# Editing a nanobody against a ribonuclease P protein

The target was the protein component of ribonuclease P, the enzyme that trims precursor tRNAs, from a Chlamydiota bacterium. The site was a patch of strands bordered by helices and loops, mixing hydrophobic, polar and charged side chains.

Target sequence: MSRLKTNGEYRHLRSHSQSHFGQWIIIDYARFSNEESRYGITVTKKFGKAHERNRFKRIVREAFRLAPLPEGIWMNIRPLKKPQSTLDIKSDLDGFHTQQRAKTSC

Starting nanobody: QVQLVESGGSLVQPGGSLRLSCAASGRPFNISDTGWFRQAPGKEREFVAAINWKYGMTNYADSAKGRFTLSRDNTKNTVYLQMNSLKPDDTAVYYCAAEVRIPDGLKWPDDVYWGQGTQVTVSS

Predicted structure:
Amino acid sequence: MSRLKTNGEYRHLRSHSQSHFGQWIIIDYARFSNEESRYGITVTKKFGKAHERNRFKRIVREAFRLAPLPEGIWMNIRPLKKPQSTLDIKSDLDGFHTQQRAKTSC
Amino acid sequence: QVQLVESGGSLVQPGGSLRLSCAASGRPFNISDTGWFRQAPGKEREFVAAINWKYGMTNYADSAKGRFTLSRDNTKNTVYLQMNSLKPDDTAVYYCAAEVRIPDGLKWPDDVYWGQGTQVTVSS
């Protein structure tokens, strides 16, 4: 799984995305078949101070390392509220994965 | 400013039904995504259900699946949560949350707009 890197990639995702509300995060996502899965993190100054924003980014990166997602999904992660740990984000990612499997199994 | 107003919360017996409404008003009229969350006393706010306006896709927390149904009325900018087979564990303040899509897509919106909440109480 790789990272979204350019403004063009973020804009491409946003043009095709829908949102998934979790308990701690919002996942903006789109399916791009036959593409490697990618994720980005968007956190603004309204969320908190710089160290709080950086901590959020670190927690999200660690959660993605622990939560294997299927290929072909581009995601942008935004905070809904301040998580206490990586496990909070992982819980939301696991819930997202379960919902995505249910939608494709129908 | 977008304002969200929840309504429809009341006291019901176990097994009863309620329909909650979340009406949006204010400057932006294009709601992107609408979610329902709830908070029981002494607990953290938890996700219940969400609907995407553009695609109409819904998702539900495990606790809501099979009992709760989302629907929308685009002409009234209103989302409905039909709650059936209510249990005492469903007692909480129910909040709607909405994301307003902005026309320039370079950045995601900063703000999720929250309503004031509507109390649902399920007791015998």
């Amino acid at each position: 799984m790789s990272r979204l890197k350019t403004n063009g990639e973020y804009r491409h995702l946003r043009s095709h995305s829908q949102s998934h509300f979790g308990q701690w995060i919002i996942i903006d996502y789109a399916r791009f078949s036959n593409e490697e899965s990618r994720y980005g993190i968007t956190v603004t100054k309204k969320f908190g101070k710089a160290h709080e924003r950086n901590r959020f980014k670190r927690i999200v990166r660690e959660a993605f390392r622990l939560a294997p997602l299927p290929e072909g999904i581009w995601m942008n992660i935004r905070p809904l509220k301040k998580p206490q740990s990586t496990l909070d984000i992982k819980s939301d990612l696991d819930g997202f994965h379960t919902q995505q499997r249910a939608k494709t199994s129908c | 400013q977008v304002q969200l107003v929840e309504s429809g919360g009341s006291l019901v017996q176990p097994g009863g039904s309620l329909r909650l409404s979340c009406a949006a008003s204010g400057r932006p009229f294009n709601i992107s995504d609408t979610g329902w969350f709830r908070q029981a006393p002494g607990k953290e706010r938890e996700f219940v259900a969400a609907i995407n306006w553009k695609y109409g896709m819904t998702n539900y927390a495990d606790s809501a699946k099979g009992r709760f149904t989302l629907s929308r009325d685009n002409t009234k900018n209103t989302v409905y949560l039909q709650m059936n087979s209510l249990k005492p564990d469903d007692t909480a303040v129910y909040y709607c949350a909405a994301e307003v899509r902005i026309p320039d897509g370079l950045k995601w919106p900063d703000d999720v707009y929250w309503g004031q909440g509507t109390q649902v109480t399920v007791s015998s």

Every structure and binding change here was computed rather than measured. Each candidate was made from the best nanobody so far, called the template, and compared with it. Residues are numbered sequentially along each chain, not by an antibody scheme.

## 1. Leu106Tyr

Against the starting template, the predicted outcome for Leu106Tyr was a loss. This CDR3 leucine had only grazed target Arg11, which did little to explain why the tyrosine candidate had no reliable binding pose.

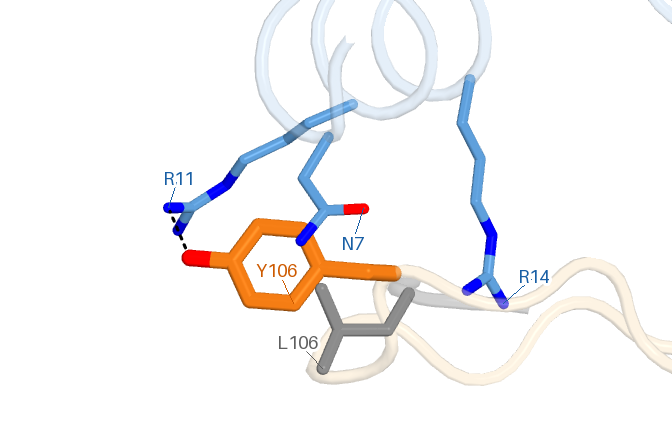
Leu106Tyr near target Asn7, Arg11 and Arg14, with the old side chain gray, the new one orange and target residues blue. Only one of the repeated predictions is pictured each time, with dashes for its possible hydrogen bonds; the text follows the consensus of the predictions, so the two can differ.

## 2. Tyr55Arg

The computed effect of Tyr55Arg on binding was detrimental. The CDR2 tyrosine had rested against target Gln18, and the candidate could not be placed with confidence. Losing the ring or adding positive charge near a basic target may have hurt.

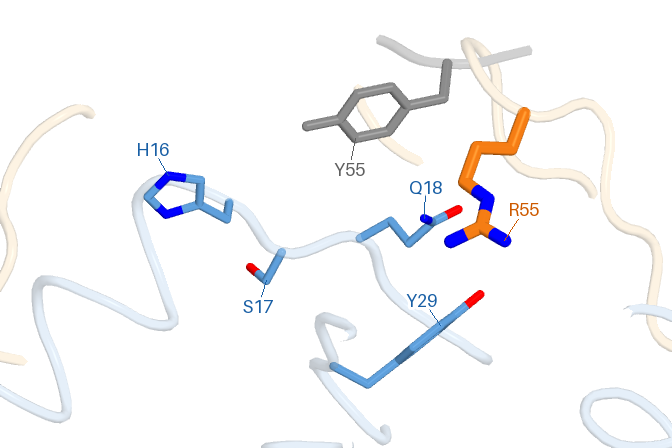
Tyr55Arg beside target His16, Ser17, Gln18 and Tyr29.

## 3. Arg101Met

Arg101Met was one to drop, predicted to bind worse. In CDR3, Arg101 had sat near target Arg14, so methionine might have relieved repulsion. Instead the pose became uncertain, suggesting that the arginine offered something its contacts did not reveal.

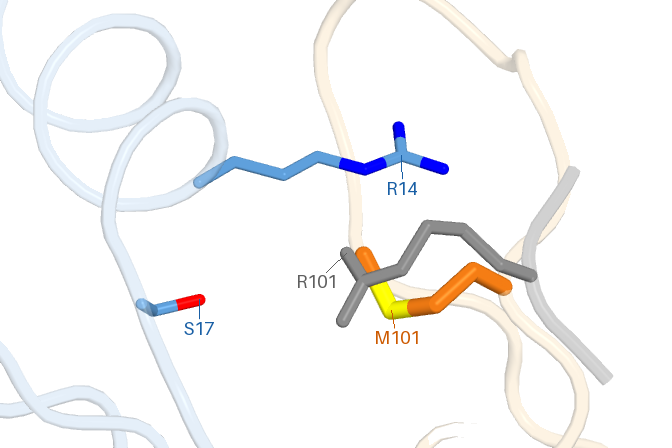
Arg101Met beside target Arg14 and Ser17.

## 4. Asn59Leu, Arg101His, Pro109Leu and Asp111Leu

With Asn59Leu, Arg101His, Pro109Leu and Asp111Leu in place, the nanobody was expected to bind more loosely. Asn59 had touched target His20, Pro109's backbone had hydrogen-bonded to target Arg78, and Asp111 had paired with target Lys46. Any relief from moving Arg101's charge away from target Arg14 did not yield a convincing pose, and no single edit could be blamed.

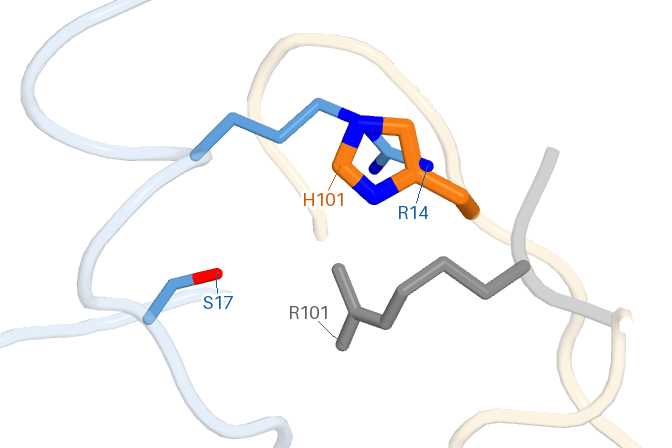
Arg101His overlaid on the template's pose, near target Arg14 and Ser17.

## 5. Tyr55Leu

Here Tyr55Leu lowered predicted binding. Like arginine, leucine left the pose unresolved. Since leucine is neutral, the shared problem may have been losing the flat ring against target Gln18.

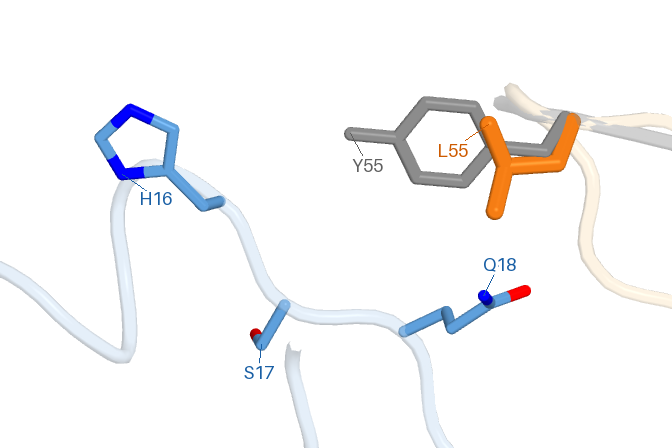
Tyr55Leu overlaid on the template's pose, near target His16, Ser17 and Gln18.

## 6. Met57Lys, Glu99Asp, Arg101Lys and Trp108Val

Together, Met57Lys, Glu99Asp, Arg101Lys and Trp108Val came out as a computed loss. Valine could hardly span the surface Trp108 had covered, including target Leu13, Arg14, Asn76 and Arg78. The edits also put a positive charge near target Lys103, kept one near target Arg14 and shortened the acid paired with target Arg78. No dependable pose emerged, and the causes could not be separated.

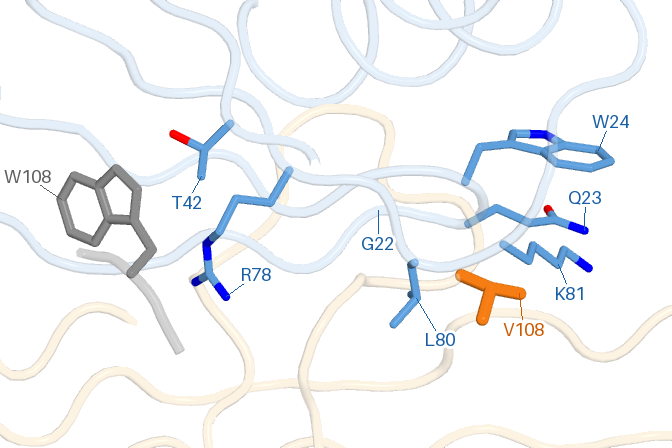
Trp108Val overlaid on the template's pose, with target residues including Trp24, Thr42, Arg78 and Leu80.

## 7. Gly35Lys, Lys54Asn, Thr58Arg and Asn59Gly

The modelled effect of Gly35Lys, Lys54Asn, Thr58Arg and Asn59Gly was unfavorable. Lys54 and Thr58 had lacked stable contacts, while Gly35 had brushed target Phe21 and Asn59 had leaned on target His20. Crowding at 35 or lost packing at 59 might explain the uncertain pose, but neither was tested alone.

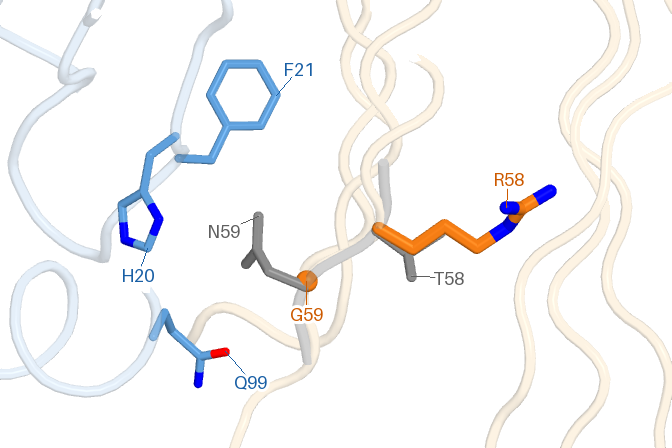
Asn59Gly and Thr58Arg overlaid on the template's pose, near target His20, Phe21 and Gln99.

## 8. Asn52Asp

Asn52Asp was set aside, with weaker predicted binding. The CDR2 asparagine had only skimmed target Gln18 and Ser19, and aspartate gave no trustworthy pose. Such light contacts left the loss unexplained.

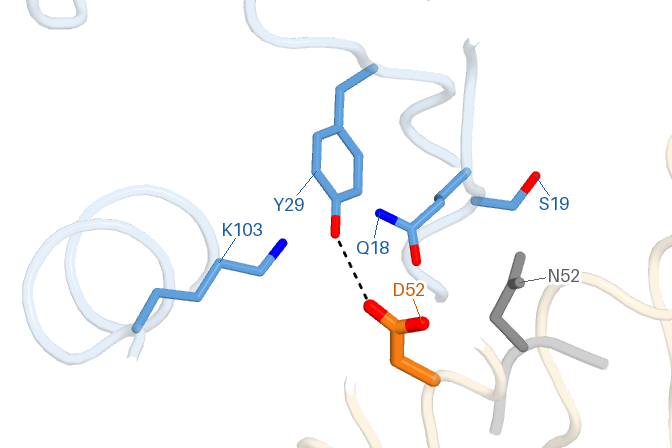
Asn52Asp near target Gln18, Ser19, Tyr29 and Lys103.

## 9. Gly105Trp

Once it carried Gly105Trp, the nanobody was predicted to bind more loosely. Gly105 had lain just within reach of target Arg11 and Arg14, and the candidate found no clear placement. CDR3 may have needed glycine's flexibility or lacked room for a large ring.

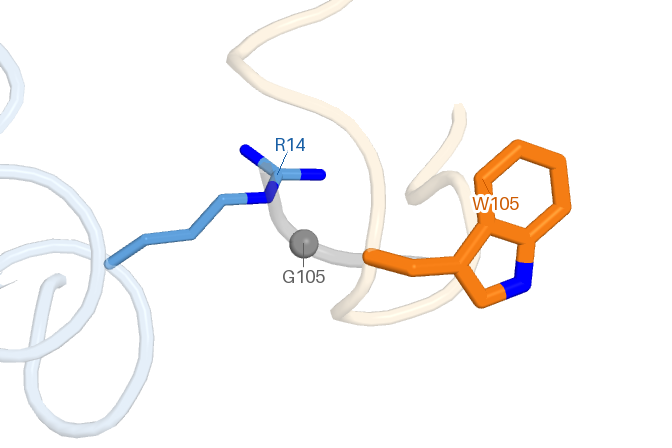
Gly105Trp overlaid on the template's pose, near target Arg14.

## 10. Glu99Ile

Here Glu99Ile raised predicted binding by a wide margin, and the candidate became the template. The CDR3 glutamate had formed a salt bridge with target Arg78, whereas isoleucine nestled against target Ser19, Phe21 and Ile26. Covering that largely hydrophobic patch probably paid better than holding a charge beside it.

The nanobody's Asp111 also took over the pairing with target Arg78. Meanwhile, Tyr55 left target Gln18, and Trp108 lost its hydrogen bond to target Asn76.

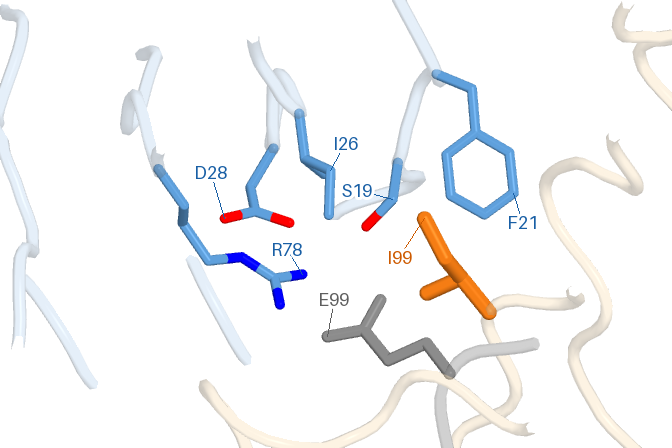
Glu99Ile among target Ser19, Phe21, Ile26, Asp28 and Arg78.

## 11. Trp108Leu

Against the new template, the predicted outcome for Trp108Leu was a loss. Tryptophan had lain across target Tyr10, Arg14, Asp28, Asn76 and Arg78, hydrogen-bonding to that aspartate. Leucine, smaller and without a side-chain donor, scarcely reached target Arg14. New contacts elsewhere, including a salt bridge from Glu44 to target Lys81, evidently did not compensate.

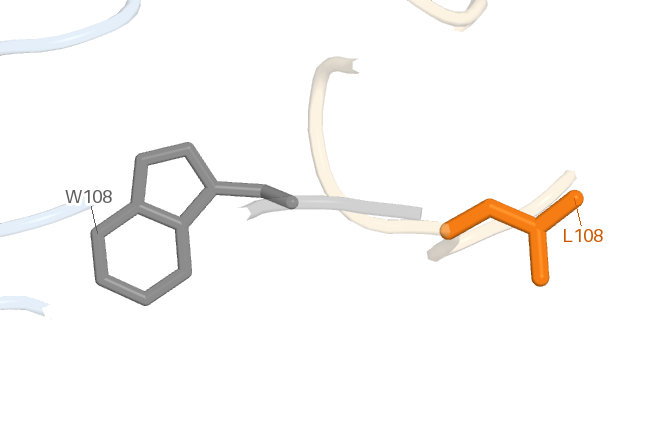
Trp108Leu with the template overlaid on the new pose and no target residue close enough to draw.

## 12. Asp110Asn

The computed effect of Asp110Asn was roughly neutral, so the template stayed. Removing the charge traded a salt bridge with target Lys46 for hydrogen bonds to target Ser17, Ser19 and Arg78. The nanobody's Arg101 lost its own bonds to those serines, so gains and losses may have cancelled.

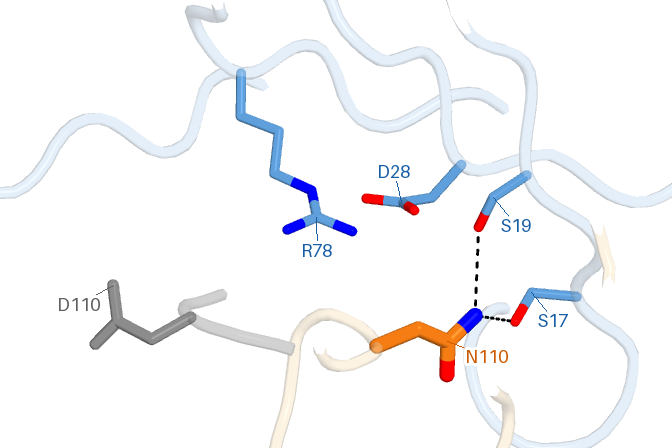
Asp110Asn near target Ser17, Ser19, Asp28 and Arg78, with the template overlaid on the new pose.

## 13. Met57Ser

Met57Ser was a discard, expected to bind worse. The CDR2 methionine had reached target Gln99 and Ala102 on a helix, while serine held no lasting contact, probably because it was too short. Nearby Tyr55 also lost its packing against target Lys103.

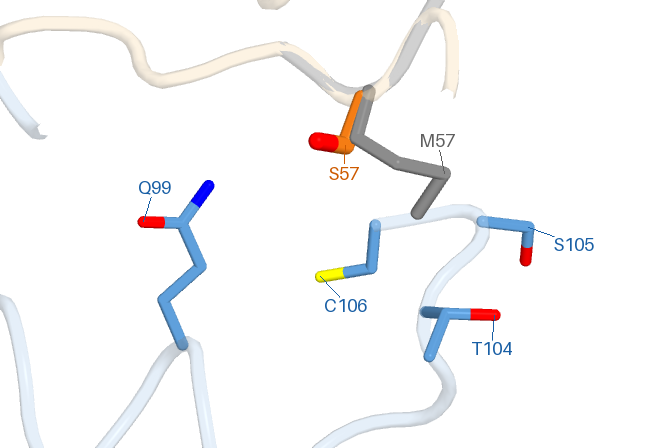
Met57Ser near target Gln99, Thr104, Ser105 and Cys106, with the template overlaid on the new pose.

## 14. Tyr55Asp

With Tyr55Asp, the nanobody was predicted to bind more tightly, and the edit joined Glu99Ile in the template. Tyrosine had by now been resting on target Lys103; aspartate kept that contact and added a salt bridge. Lys54 also settled against target Gln18, and Thr58's backbone bonded to target Gln99.

Charge pairing was the likely benefit, one that arginine and leucine could not offer, although they were tried when this position faced target Gln18.

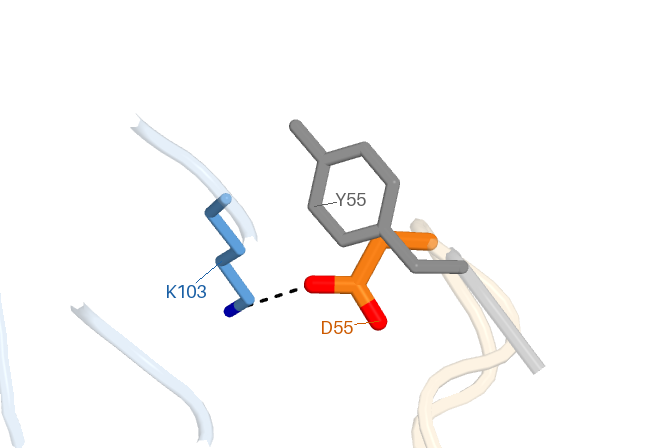
Tyr55Asp beside target Lys103.

## 15. Trp108Leu

On the updated template, Trp108Leu lowered modelled binding. Leucine still met target Arg14 but gave up packing on target Thr42, Asn76 and Arg78, along with the hydrogen bond to target Asp28. Losses on two templates suggested that the broad indole ring mattered.

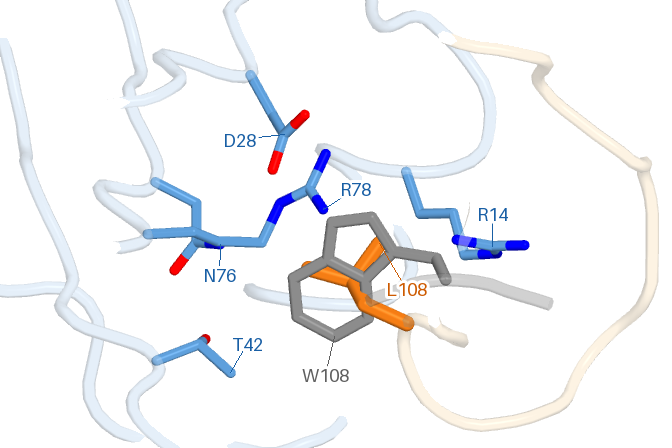
Trp108Leu among target Arg14, Asp28, Thr42, Asn76 and Arg78.

## 16. Asp33Ile, Ala97Leu, Pro109Ala and Asp111Gly

The predicted outcome for Asp33Ile, Ala97Leu, Pro109Ala and Asp111Gly was a large loss. Asp33 and Ala97 had both touched target Phe21, with the aspartate also bonding to its backbone. Pro109 had rested on target Thr42, and Asp111 had paired with target Arg78. No credible pose remained. Crowding by Leu97 or a loosened CDR3 was plausible, but no edit was isolated.

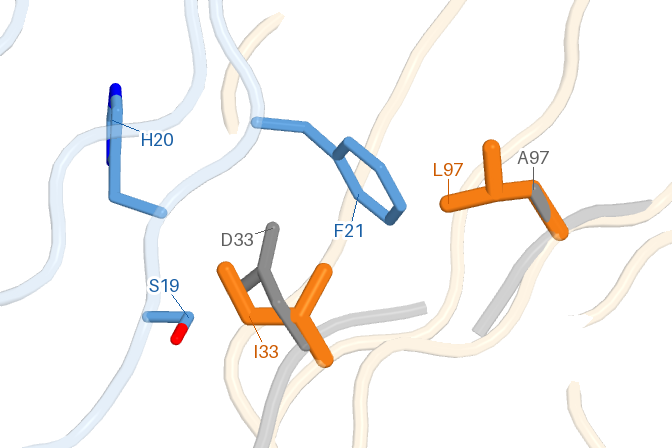
Asp33Ile and Ala97Leu overlaid on the template's pose, near target Ser19, His20 and Phe21.

## 17. Asp55Val

The effect of Asp55Val on computed binding was detrimental. Valine lost both the packing and the salt bridge with target Lys103 and found no stable partner, supporting the idea that aspartate's charge was what helped.

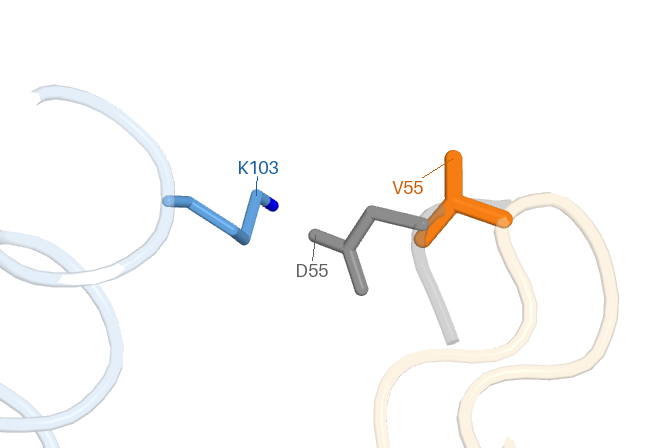
Asp55Val beside target Lys103.

## 18. Pro28Thr, Ser32Lys, Asp33Val and Lys107Ser

The candidate with Pro28Thr, Ser32Lys, Asp33Val and Lys107Ser was a keeper, predicted to bind better. In CDR1, Ser32 had bonded to the backbone of target Ser19; the longer lysine bonded to target Ser17 and Ser19 and lay against target Gln18. Val33 gave up aspartate's hydrogen bond but stayed against target Ser19 and Phe21, perhaps suiting the ring better than a charge did.

Ser107's backbone bonded to target Arg14, which Lys107 had only grazed, while nanobody position 28 remained without a steady contact. Trp108 gained packing on target Tyr10 but lost its bond to target Asp28. The credit belonged to the edits as a set.

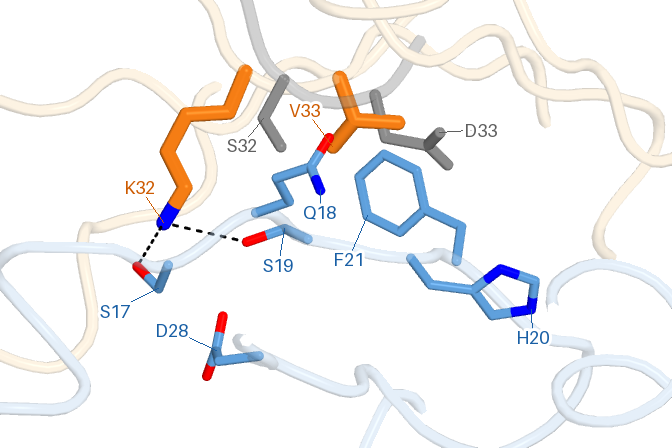
Asp33Val and Ser32Lys beside target Ser17 through Phe21 and Asp28.

## What this target wants

The best design carried Pro28Thr, Ser32Lys, Asp33Val, Tyr55Asp, Glu99Ile and Lys107Ser. It was predicted to bind far better than the start, with a confidently modelled interface.

Final nanobody: QVQLVESGGSLVQPGGSLRLSCAASGRTFNIKVTGWFRQAPGKEREFVAAINWKDGMTNYADSAKGRFTLSRDNTKNTVYLQMNSLKPDDTAVYYCAAIVRIPDGLSWPDDVYWGQGTQVTVSS

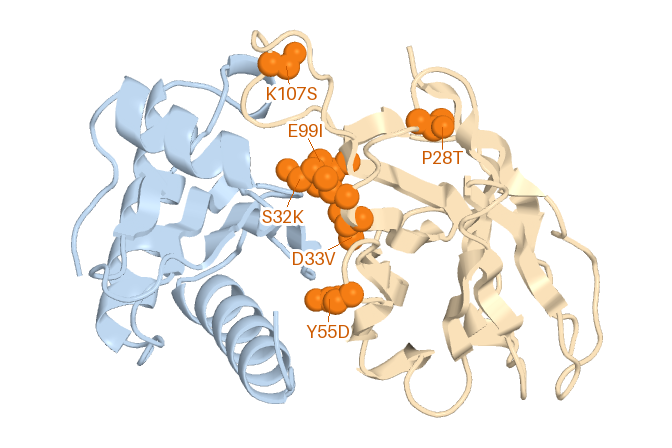
The final complex, with the target pale blue, the nanobody pale orange and side chains that differ from the start as orange spheres.

Above all, the predictions favored hydrophobic cover around target Phe21. The nanobody's Ile99 gave the clearest gain and shared that ring with Val33, Phe37, Phe47, Ala50, Ala97 and Val112. Around this core, they favored tryptophan at 108 against target Arg14, Asp28 and Asn76, a long side chain such as methionine at 57 against target Gln99, and an acid at 55 facing target Lys103. Nanobody position 110 accepted either aspartate or asparagine.

The predictions argued against shrinking the nanobody's Trp108 or Met57, putting large aromatics at 105 or 106, or replacing Arg101, which ended up bonding to the backbone of target Arg14 and Ser17. Nor did they reward acids everywhere on this basic target: aspartate hurt at 52, and isoleucine beat glutamate at 99. They favored negative charge opposite target Lys103 and nonpolar side chains beside target Phe21.